# Covering a Helix-and-Loop Surface on a SigE Family Sigma Factor

## The target surface and the first contacts

The surface to be covered is a patch where helices meet loops on a SigE family RNA polymerase sigma factor from Motilibacter. Sigma factors guide RNA polymerase to promoters. The binder is a nanobody, a single antibody domain that reaches its target mainly through three loops, CDR1, CDR2 and CDR3. All structures and outcomes here are computed from predicted interfaces; none has been measured.

Target sequence: MHLRDRAREDADFSDFVRSASPGLLQAAWLLTGEREAARDLVQTAFLKTYAAWRRVRTDDAFAYTRRVMVNAHVDRWRRKPWREAPSPELPDAPAARDATEAVDSRLALAQALGALTRRERAVVVLRYYADLSEAQVADDLGITRGTVKSTSYKALAKLRVSPALRVDERGPAPLVTEPSRRT

Starting nanobody sequence: QVQLVESGGGLVQAGDSLTLSCAASGRTISGYAMGWFRQHPGKEREFVASISSNRGRTYYADSVKGRFTISRDDVKNMVYLQMNSLKPEDTAVYYCAASYGGYIFQNVESVAYWGQGTQVTVSS

Folding the sequences together gives this model.
């Protein structure tokens, strides 16, 4: 057999890593609040995804990789509790060309998430940034659906009153969208 | 695997409007952020517009803000770019793009799937 098929699979994986990294890094940064921990989670997730690449490449490889990343994050809670909350550093976001609005939104979200517990942060990030169902979040975090629901409620209540993030106003953009009131 | 096929390009006059369509197949776009890029002759692809799957938030390059509108129809598996007040500088090949994660993307490196492109030519 030629090595061409393996080279194509490796190139395909490299393209996946390149294109999936920005979204995964932002999710990991929202989960951890810390740049190096986020990079470590994403790297771990890609290594495990590569090991399963032939199986997952034709299905939802991004969902698989995200789940692996979340499991690694949850395992870190249980085994080696974070000793301190390091100052959040912004990851290098892929080119936010609308820099004022996009950068402000990311900073506002990160600051508001800093007021949440680890569980609350994970639930919010997975439910609303990653758009997972309550059942999927429960499976990923190893908690009950009822716990996801109550944790979401508590987290959203905290986010509604956050001066950094106005959840009820659909983020910072509503302050500039007054003309859209006409319906 | 997501396959993207653009249509609706053509030759128009400055000031005209044109709607580009992108038909997706292979998978639903509901889990993807979708966008449009364009490539001027001899240049790299540049960002035009994107729309998140999560809450449908839209983002535009400064050069098209106020003139172009991106939209998506996840039921029909379609993405659209409404282009108004076209200028000769809008002449380019327009590419539909899909990115993982459902949230914003503005760089070519974030694109997971590209369409084949459709030519838009705006004459003065």
């Amino acid at each position: 057999m030629h090595l061409r098929d393996r080279a194509r699979e490796d190139a395909d994986f490299s393209d996946f890593v390149r294109s999936a990294s920005p979204g995964l890094l932002q999710a990991a940064w929202l989960l951890t609040g810390e740049r190096e921990a986020a990079r470590d989670l994403v790297q771990t997730a890609f290594l495990k995804t590569y090991a399963a690449w032939r199986r997952v490449r034709t299905d939802d490889a991004f969902a698989y990789t995200r789940r692996v990343m979340v499991n690694a994050h949850v395992d870190r809670w249980r085994r080696k509790p974070w000793r301190e909350a390091p100052s959040p550093e912004l990851p290098d976001a892929p080119a936010a060309r609308d820099a004022t609005e996009a950068v402000d939104s990311r900073l506002a979200l990160a600051q508001a998430l800093g007021a949440l517990t680890r569980r609350e942060r994970a639930v919010v990030v997975l439910r609303y940034y990653a758009d997972l169902s309550e059942a999927q979040v429960a499976d990923d975090l190893g908690i009950t659906r009822g716990t996801v629901k109550s944790t979401s409620y508590k987290a959203l209540a905290k986010l509604r009153v956050s001066p950094a993030l106005r959840v009820d106003e659909r983020g910072p953009a509503p302050l500039v969208t007054e003309p859209s009131r006409r319906t | 695997q997501v396959q993207l096929v653009e249509s609706g390009g053509g030759l128009v006059q400055a000031g005209d409007s044109l709607t580009l369509s992108c038909a997706a197949s292979g998978r639903t776009i509901s889990g993807y952020a979708m966008g449009w890029f364009r490539q001027h002759p001899g240049k790299e692809r540049e960002f035009v517009a994107s729309i998140s799957s999560n809450r449908g938030r839209t983002y535009y390059a400064d050069s098209v803000k106020g003139r172009f509108t991106i939209s998506r129809d996840d039921v029909k598996n379609m993405v659209y770019l409404q282009m108004n007040s076209l200028k000769p500088e809008d002449t380019a090949v327009y590419y539909c793009a899909a990115s993982y994660g459902g949230y914003i993307f503005q760089n070519v490196e974030s694109v997971a799937y590209w369409g084949q492109g459709t030519q838009v030519t705006v004459s003065s």

Residues are numbered sequentially along each chain, not by an antibody scheme.

The target's patch is chemically mixed. Its helices offer a greasy area around Phe16, Ala20 and Phe62, with Arg18 and Ser19 beside it and Tyr128 and Tyr129 further along. Its loops bring acidic residues, including Asp59, Asp60 and Asp131, and a proline-rich stretch from Gly171 to Ser180.

In the starting model, the binder's CDR1 residue Arg27 forms a salt bridge with target Asp60 and hydrogen-bonds to the backbone of Asp59. In CDR2, Asn54 hydrogen-bonds to the backbone of target Tyr128. In CDR3, Tyr100 lies against target Phe16, Ser19, Ala20 and Phe62, while Tyr103 rests on target Tyr129. This design is the first baseline.

## The greasy helix patch and the loops around it

The first candidate carries Gly31Ser/Tyr32Phe/Ile104Leu/Val108Thr, two substitutions in CDR1 and two in CDR3. None of the four original residues has a lasting contact with the target. The candidate scores above the baseline and replaces it. The binder settles into a shifted pose, in which Leu104 comes lightly against target Glu178 and Thr108 against target Arg18, while Ser31 and Phe32 remain without contacts. Such slight touches do not explain the gain, and the four changes cannot be separated.

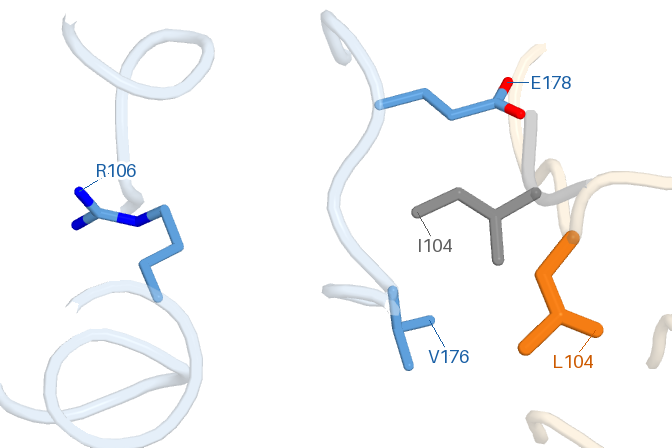
Close-up of Ile104Leu near target Arg106, Val176 and Glu178, with the old side chain gray, the new one orange and the target's residues blue. Only one of the repeated predictions is pictured each time, with dashes for its possible hydrogen bonds; the text goes by what most predictions agree on, which may be fewer bonds.

The next candidate makes one substitution, Tyr100Asp, in CDR3. In the baseline, Tyr100 covers target Phe16, Ser19, Ala20 and Phe62. With aspartate there, the candidate ranks far worse, and the baseline stays. The model finds no reliable placement for the new residue, so its contacts cannot be read. A likely reason is that a small, charged side chain is a poor substitute for a large aromatic one beside two phenylalanines.

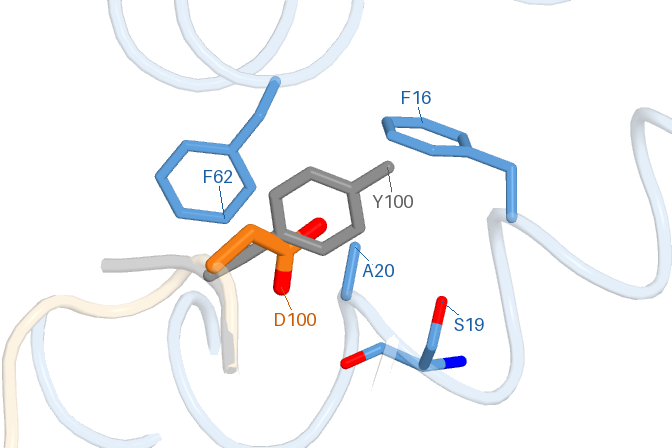
Close-up of Tyr100Asp, laid onto the earlier design's pose, with target Phe16, Ser19, Ala20 and Phe62.

Asn54Tyr/Arg55Tyr/Leu104Ala/Glu109Leu changes CDR2 and CDR3 together. Beforehand, Asn54 has no firm contact, Arg55 grazes target Asp168, Leu104 grazes target Glu178, and the backbone of Glu109 hydrogen-bonds to target Arg18. By the model, this candidate is much less likely to bind than the baseline, which is kept. The predicted pose is too uncertain to show what the new residues do. The set removes two charged side chains from a surface rich in charge, which may contribute, but no single substitution can be blamed.

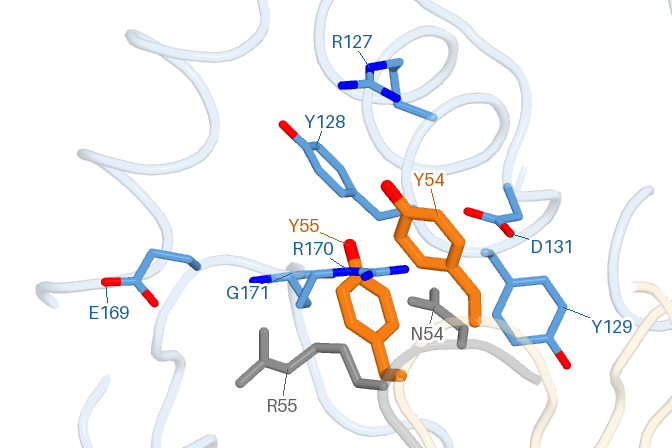
Close-up of Asn54Tyr and Arg55Tyr, laid onto the earlier design's pose, near target residues including Tyr128, Asp131 and Arg170.

## The acidic edge and the Tyr129 region

Arg55Glu tests one CDR2 position alone. Arg55 has only a glancing contact with target Asp168. Reversing its charge gives a candidate that ranks worse than the baseline, so the arginine remains. In the shifted pose, Glu55 sits near target Asp131, and the neighboring Asn54 gains a hydrogen bond to that same aspartate. Repulsion between the two negative charges probably outweighs the new bond.

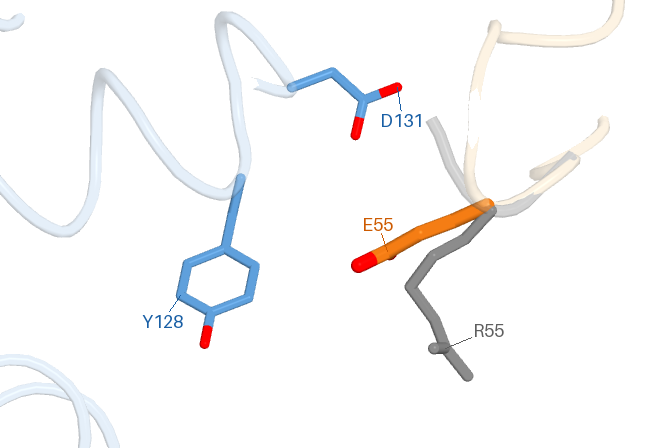
Close-up of Arg55Glu near target Tyr128 and Asp131, with the old binder laid onto the new pose.

The following candidate combines Arg55Trp/Tyr103Phe/Asn107Tyr/Ala112Lys. Of the original residues, Tyr103 has the most substantial contact, against target Gly23 and Tyr129; Arg55 and Ala112 only brush target Asp168 and Ser19, and Asn107 has no settled contact. The result falls far below the baseline, which is retained. No trustworthy arrangement emerges for the replacements. The contacts therefore leave the drop unexplained, and the loss cannot be assigned to any one position.

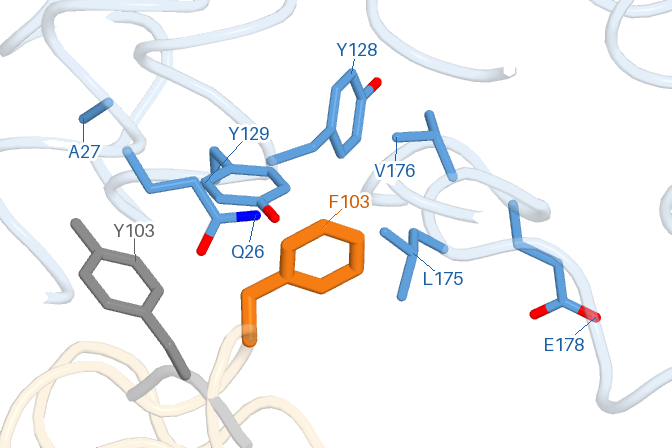
Close-up of Tyr103Phe near target residues including Gln26, Tyr129, Leu175 and Val176.

Arg27Asp/Asn54Arg/Arg57Lys/Tyr59Met spans CDR1 and CDR2. In the baseline, Arg27 forms its salt bridge with target Asp60, Tyr59 lies on target Val176, Arg57 lightly meets target Ala173, and Asn54 is free. The model rates this candidate less likely to bind, and the baseline is unchanged. After a shift in pose, Arg54 rests against target Asp131 and Lys57 against target Pro174, but Met59 loses its contact and Asp27 faces Asp60 with like charge. That clash of charges is a plausible liability, though the set does not isolate it.

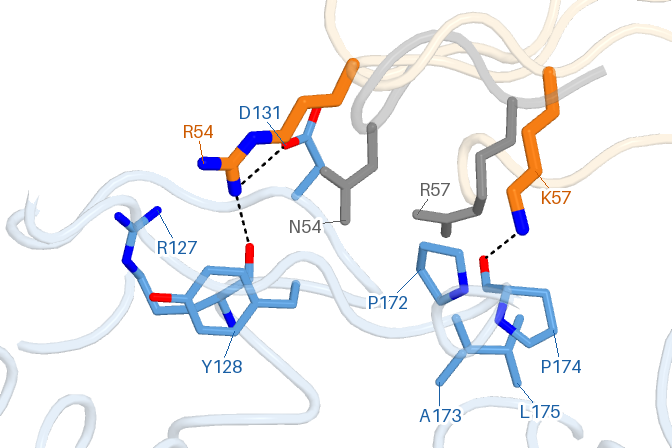
Close-up of Asn54Arg and Arg57Lys near target residues including Asp131, Pro172 and Pro174.

Next come Asn54Ile/Tyr103Leu/Phe105Lys/Glu109Leu. Tyr103 still covers target Gly23 and Tyr129 beforehand, and the backbone of Glu109 still bonds to target Arg18; Asn54 and Phe105 have no firm partners. Measured against the baseline, this candidate ranks far worse and is set aside. Its interface is not predicted clearly enough to give new contacts. Losing the aromatic ring beside Tyr129 may matter, but three other changes accompany it.

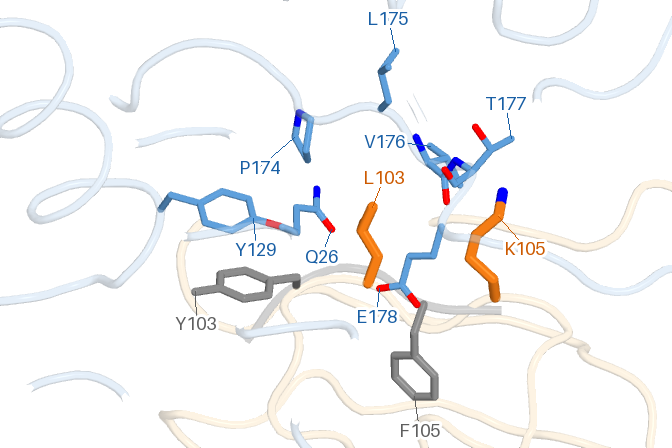
Close-up of Tyr103Leu and Phe105Lys, laid onto the earlier design's pose, near target residues including Tyr129, Pro174 and Val176.

Tyr103Asp examines that CDR3 position alone. The original tyrosine lies against target Gly23 and Tyr129. The aspartate candidate scores below the baseline, a plain loss rather than a large one, and Tyr103 is kept. Where Asp103 would sit remains unclear. The likely reason is that a short, charged side chain cannot replace the aromatic surface next to target Tyr129.

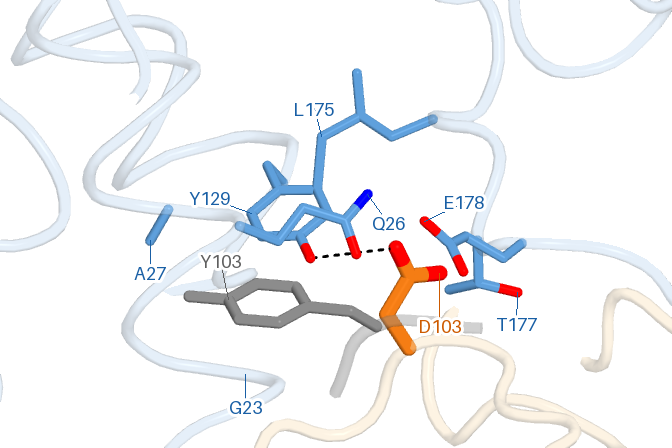
Close-up of Tyr103Asp near target residues including Gly23, Gln26, Tyr129 and Leu175.

In Asn54Asp/Tyr100Ile/Tyr103Trp/Gln106Asn, both CDR3 tyrosines change at once. Tyr100 covers the target's Phe16, Ser19, Ala20 and Phe62, Tyr103 covers Gly23 and Tyr129, Gln106 skims Val176, and Asn54 is unengaged. The candidate is much less likely to bind, by the model, so the baseline continues. Its new side chains cannot be placed with assurance. Isoleucine is greasy but lacks an aromatic ring, which may suit the phenylalanine patch less well; the combination leaves that unproven.

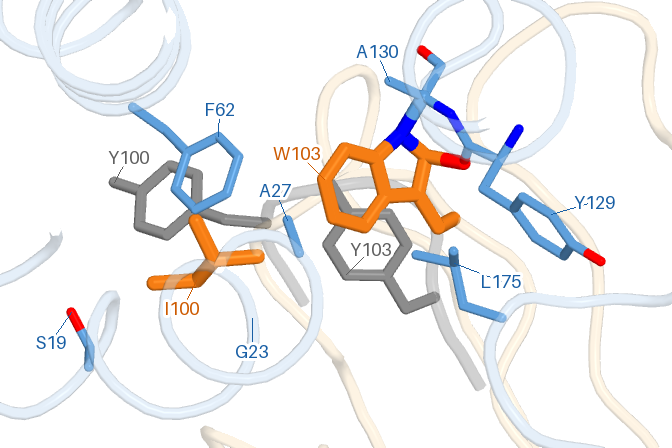
Close-up of Tyr100Ile and Tyr103Trp near target residues including Ser19, Phe62, Tyr129 and Ala130.

Arg57Gly/Gly101Leu/Tyr103Leu/Leu104Gly trims two positions and fills another. Before the change, Arg57, Gly101 and Leu104 make only light contacts, with target Ala173, Phe62 and Glu178 respectively, while Tyr103 holds its place on Gly23 and Tyr129. The outcome is far below the baseline, which stands. Again, the predicted complex is too vague to reveal replacement contacts. The two glycine substitutions discard side chains that could cover the target, a possible cause that cannot be separated from the rest.

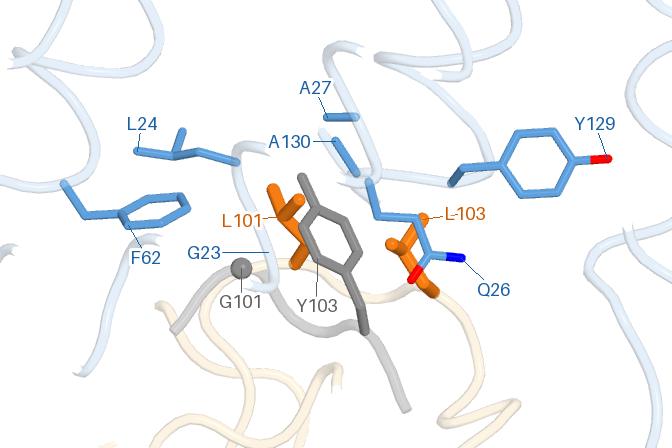
Close-up of Gly101Leu and Tyr103Leu near target residues including Gly23, Phe62, Tyr129 and Ala130.

## The base of CDR3 and the proline-rich stretch

Ser99Ala sits at the start of CDR3, just before Tyr100. Ser99 has no firm contact with the target. The alanine candidate ranks far better than the baseline and becomes the new one. Ala99 makes no contact either, but the pose shifts: the backbone of Ser53 now hydrogen-bonds to target Asp131, Arg57 hydrogen-bonds to the backbone of target Pro172, and Leu104 lies on target Pro174. The benefit thus appears indirect, and the contacts do not show how losing one hydroxyl produces it.

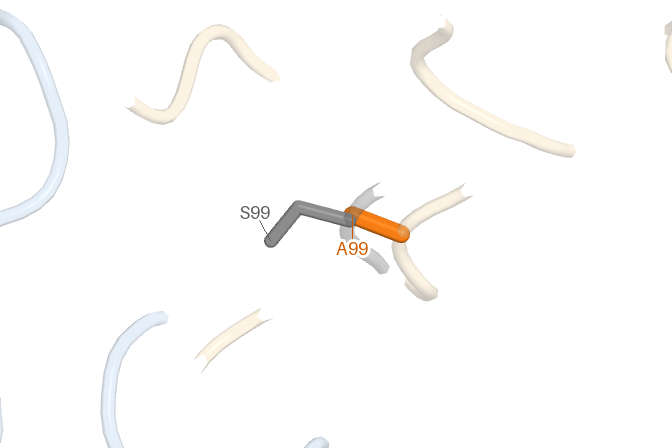
Close-up of Ser99Ala, where no target residue is close enough to be drawn.

Arg57Lys now tests the CDR2 arginine alone. In the new baseline, Arg57 bonds to the backbone of target Pro172 and also covers Pro174. The lysine candidate falls far below the baseline, and arginine stays. Lys57 has no lasting target contact; the pose moves, the Ser53 bond to Asp131 disappears, and Tyr59 leaves target Val176, although Tyr100 gains contact with Ala20. Lysine preserves the positive charge, so charge alone seems insufficient here.

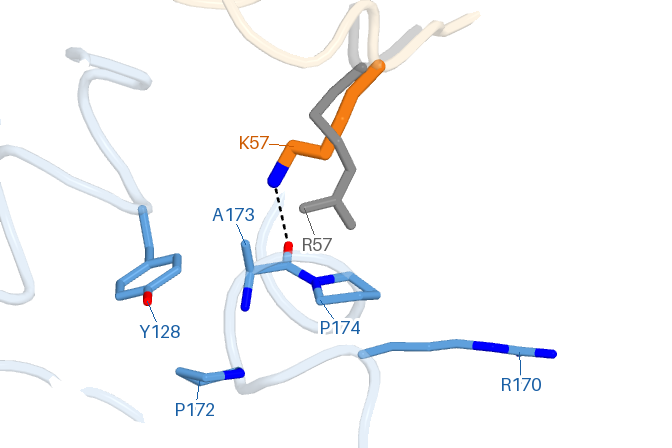
Close-up of Arg57Lys near target residues including Tyr128, Pro172 and Pro174.

Ser31Phe/Ser53Pro/Gly102Tyr/Tyr103Glu affects all three loops. Ser31 is free, the Ser53 backbone bonds to target Asp131, Gly102 lightly meets that aspartate, and Tyr103 rests on target Tyr129 and Ala130. The model considers the candidate much less likely to bind, leaving the baseline in place. It offers no dependable view of the altered contacts. Glutamate brings charge where an aromatic side chain had covered Tyr129, a likely problem, but not one this set can isolate.

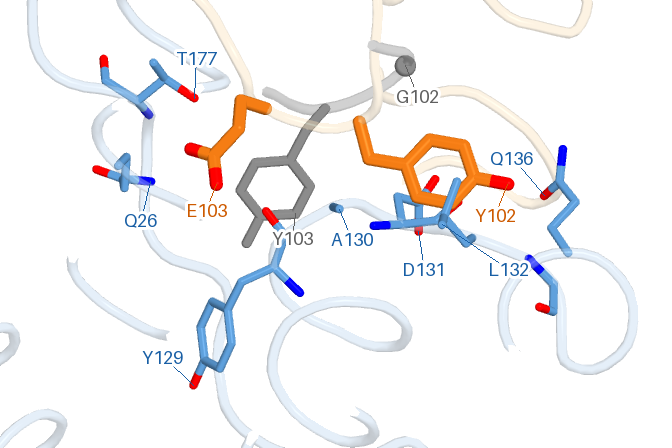
Close-up of Gly102Tyr and Tyr103Glu, laid onto the earlier design's pose, near target residues including Tyr129, Ala130 and Asp131.

Ala112Pro is a single change near the end of CDR3, where Ala112 lightly touches target Ser19. The candidate ranks worse, and the baseline keeps its alanine. Pro112 makes fuller contact with Ser19, Tyr113 gains a hydrogen bond to target Asp15, and Tyr59 trades Val176 for Pro174. Yet the shifted pose loses the Ser53 bond to Asp131 and the Arg57 bond to the backbone of Pro172. Losing these polar contacts probably costs more than the local gain returns.

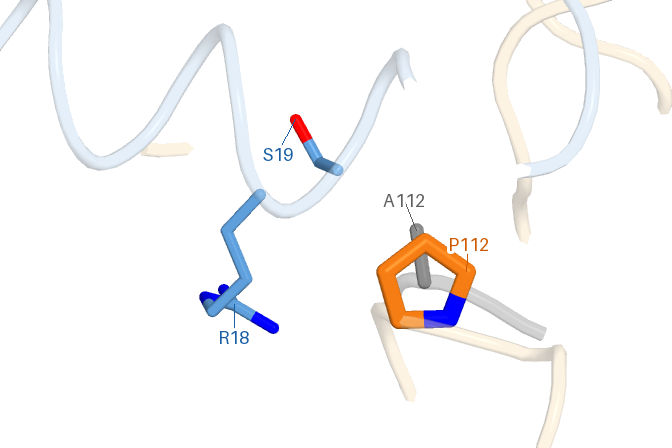
Close-up of Ala112Pro near target Arg18 and Ser19, with the old binder laid onto the new pose.

Phe32Tyr/Tyr103Phe/Leu104Gly/Ser110Thr joins one CDR1 substitution to three in CDR3. Phe32 has no firm contact. Tyr103 covers target Tyr129 and Ala130, Leu104 covers Pro174 and Val176 while its backbone bonds to Thr177, and Ser110 has light contacts with Ser19, Pro22 and Thr177. This candidate scores far below the baseline and is not adopted. Phe103 still covers Tyr129 and adds Leu175, and Thr110 reaches Pro22, but Gly104 retains only a backbone bond to Thr177. Losing leucine's greasy side chain may be costly, although the set leaves its share unknown.

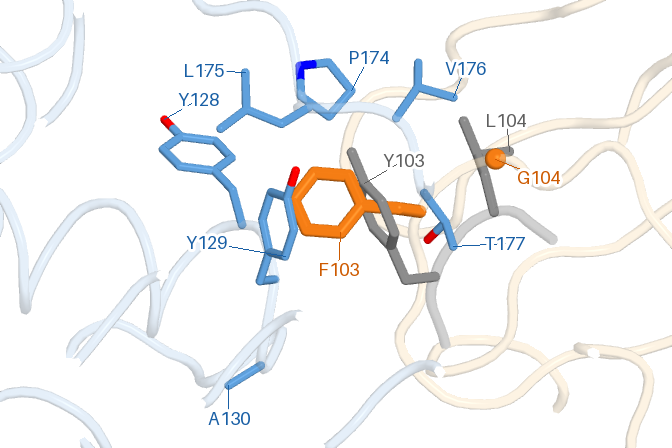
Close-up of Tyr103Phe and Leu104Gly near target residues including Tyr129, Pro174, Val176 and Thr177.

Gly102Tyr places a large side chain at a position where glycine only lightly meets target Asp131. By the model, the candidate is much less likely to bind, so the glycine remains in the baseline. Tyr102 does find partners, covering target Phe62, Arg66 and Ala130. In the shifted pose, however, the backbone bonds from Ser53 and Asn54 to Asp131 are lost, and Arg55 leaves Tyr128. The added bulk probably displaces a more valuable CDR2 arrangement.

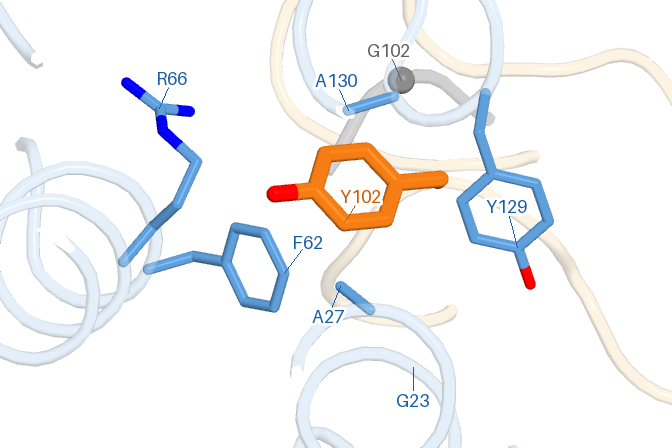
Close-up of Gly102Tyr near target residues including Phe62, Arg66, Tyr129 and Ala130.

Thr108Ser/Ser110Glu/Val111Thr/Ala112Thr rewrites much of the later part of CDR3. The originals all have light contacts: Thr108 with target Arg18, Ser110 with Ser19, Pro22 and Thr177, Val111 with Arg18 and Ser19, and Ala112 with Ser19. The candidate ranks far worse than the baseline, which is preserved. The model cannot settle how the new residues meet the target. Placing a charged glutamate among largely uncharged neighbors may be unfavorable, but its effect is not isolated.

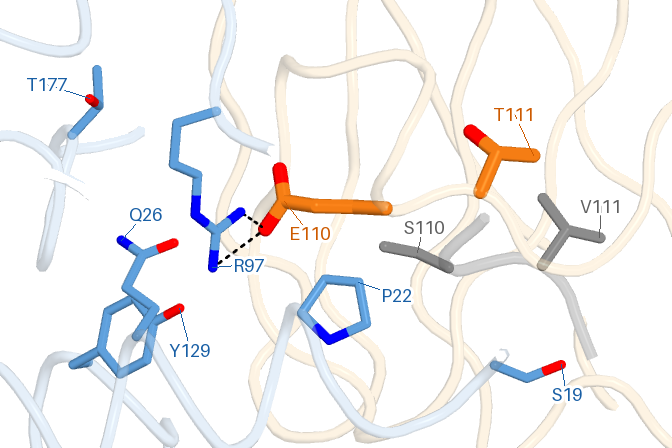
Close-up of Ser110Glu and Val111Thr near target residues including Ser19, Pro22, Tyr129 and Thr177.

Leu104Phe exchanges one greasy side chain for a larger one. Leu104 covers target Pro174 and Val176, and its backbone bonds to Thr177. The phenylalanine candidate lands far below the baseline, which keeps leucine. Phe104 has no lasting target contact. Tyr100 gains Ala20, Phe105 gains Gln26 and Ala112 gains Ser19, but the Ser53 bond to Asp131 and both Arg57 contacts, with Pro172 and Pro174, vanish. Phenylalanine's larger size is a likely reason, since greasy character alone does not preserve the fit.

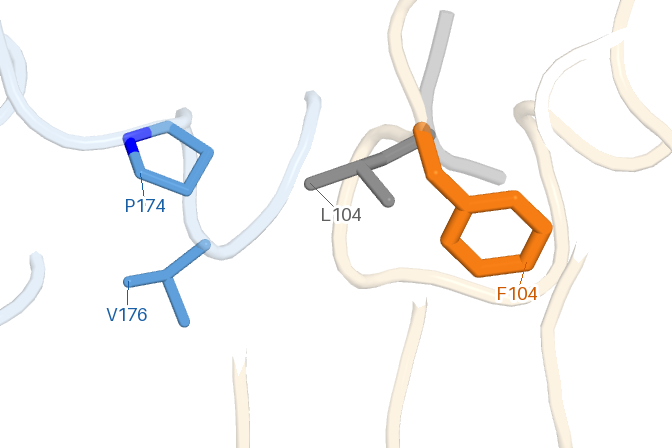
Close-up of Leu104Phe near target Pro174 and Val176.

The overall best design is therefore the baseline established by Ser99Ala, which also carries Gly31Ser/Tyr32Phe/Ile104Leu/Val108Thr. It ranks far better than the starting nanobody, and its predicted interface is held with moderate confidence.

Best design sequence: QVQLVESGGGLVQAGDSLTLSCAASGRTISSFAMGWFRQHPGKEREFVASISSNRGRTYYADSVKGRFTISRDDVKNMVYLQMNSLKPEDTAVYYCAAAYGGYLFQNTESVAYWGQGTQVTVSS

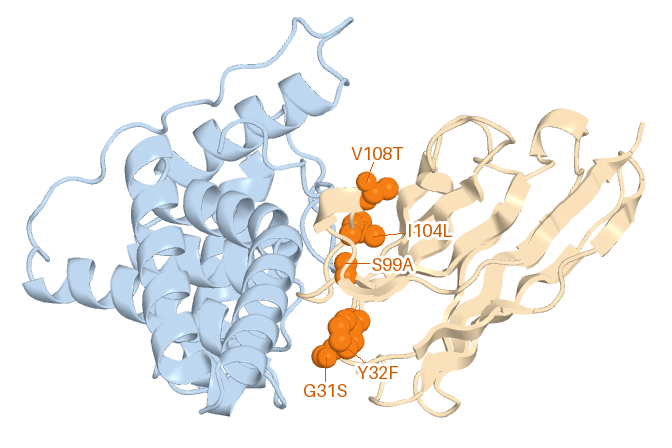
The whole final complex, with the target pale blue, the binder pale orange and the side chains that differ from the start shown as orange spheres.

## What this target asks of a binder

The predictions favor an aromatic residue at binder position 100, where tyrosine covers target Phe16, Ser19 and Phe62. Aspartate alone fares far worse there. Position 103 also favors tyrosine, against target Tyr129 and Ala130; aspartate alone is worse, while the other replacements arrive in unsuccessful combinations and cannot be judged individually.

Along the proline-rich stretch, leucine at 104 and arginine at 57 are the clearest preferences. Phenylalanine at 104 and lysine at 57, each tested alone, score far lower. Similar greasiness or equal charge is not enough: these positions seem to need side chains that retain their particular contacts.

Near target Asp131, the predictions favor keeping Ser53, Asn54 and Arg55 together. Glutamate at 55 puts negative charge near that aspartate and ranks worse alone. The individual value of Ser53 and Asn54 remains less certain, because their substitutions were tested only in groups.

Small residues also matter. Glycine at 102 is favored over tyrosine, and alanine at 112 over proline, even though both larger residues gain local contacts. Alanine at 99 is strongly favored over serine without touching the target. The broad lesson is to preserve the whole arrangement: avoid misplaced negative charge, avoid bulk that moves CDR2 away from Asp131, and do not count a new contact as a gain until the contacts lost elsewhere have been considered.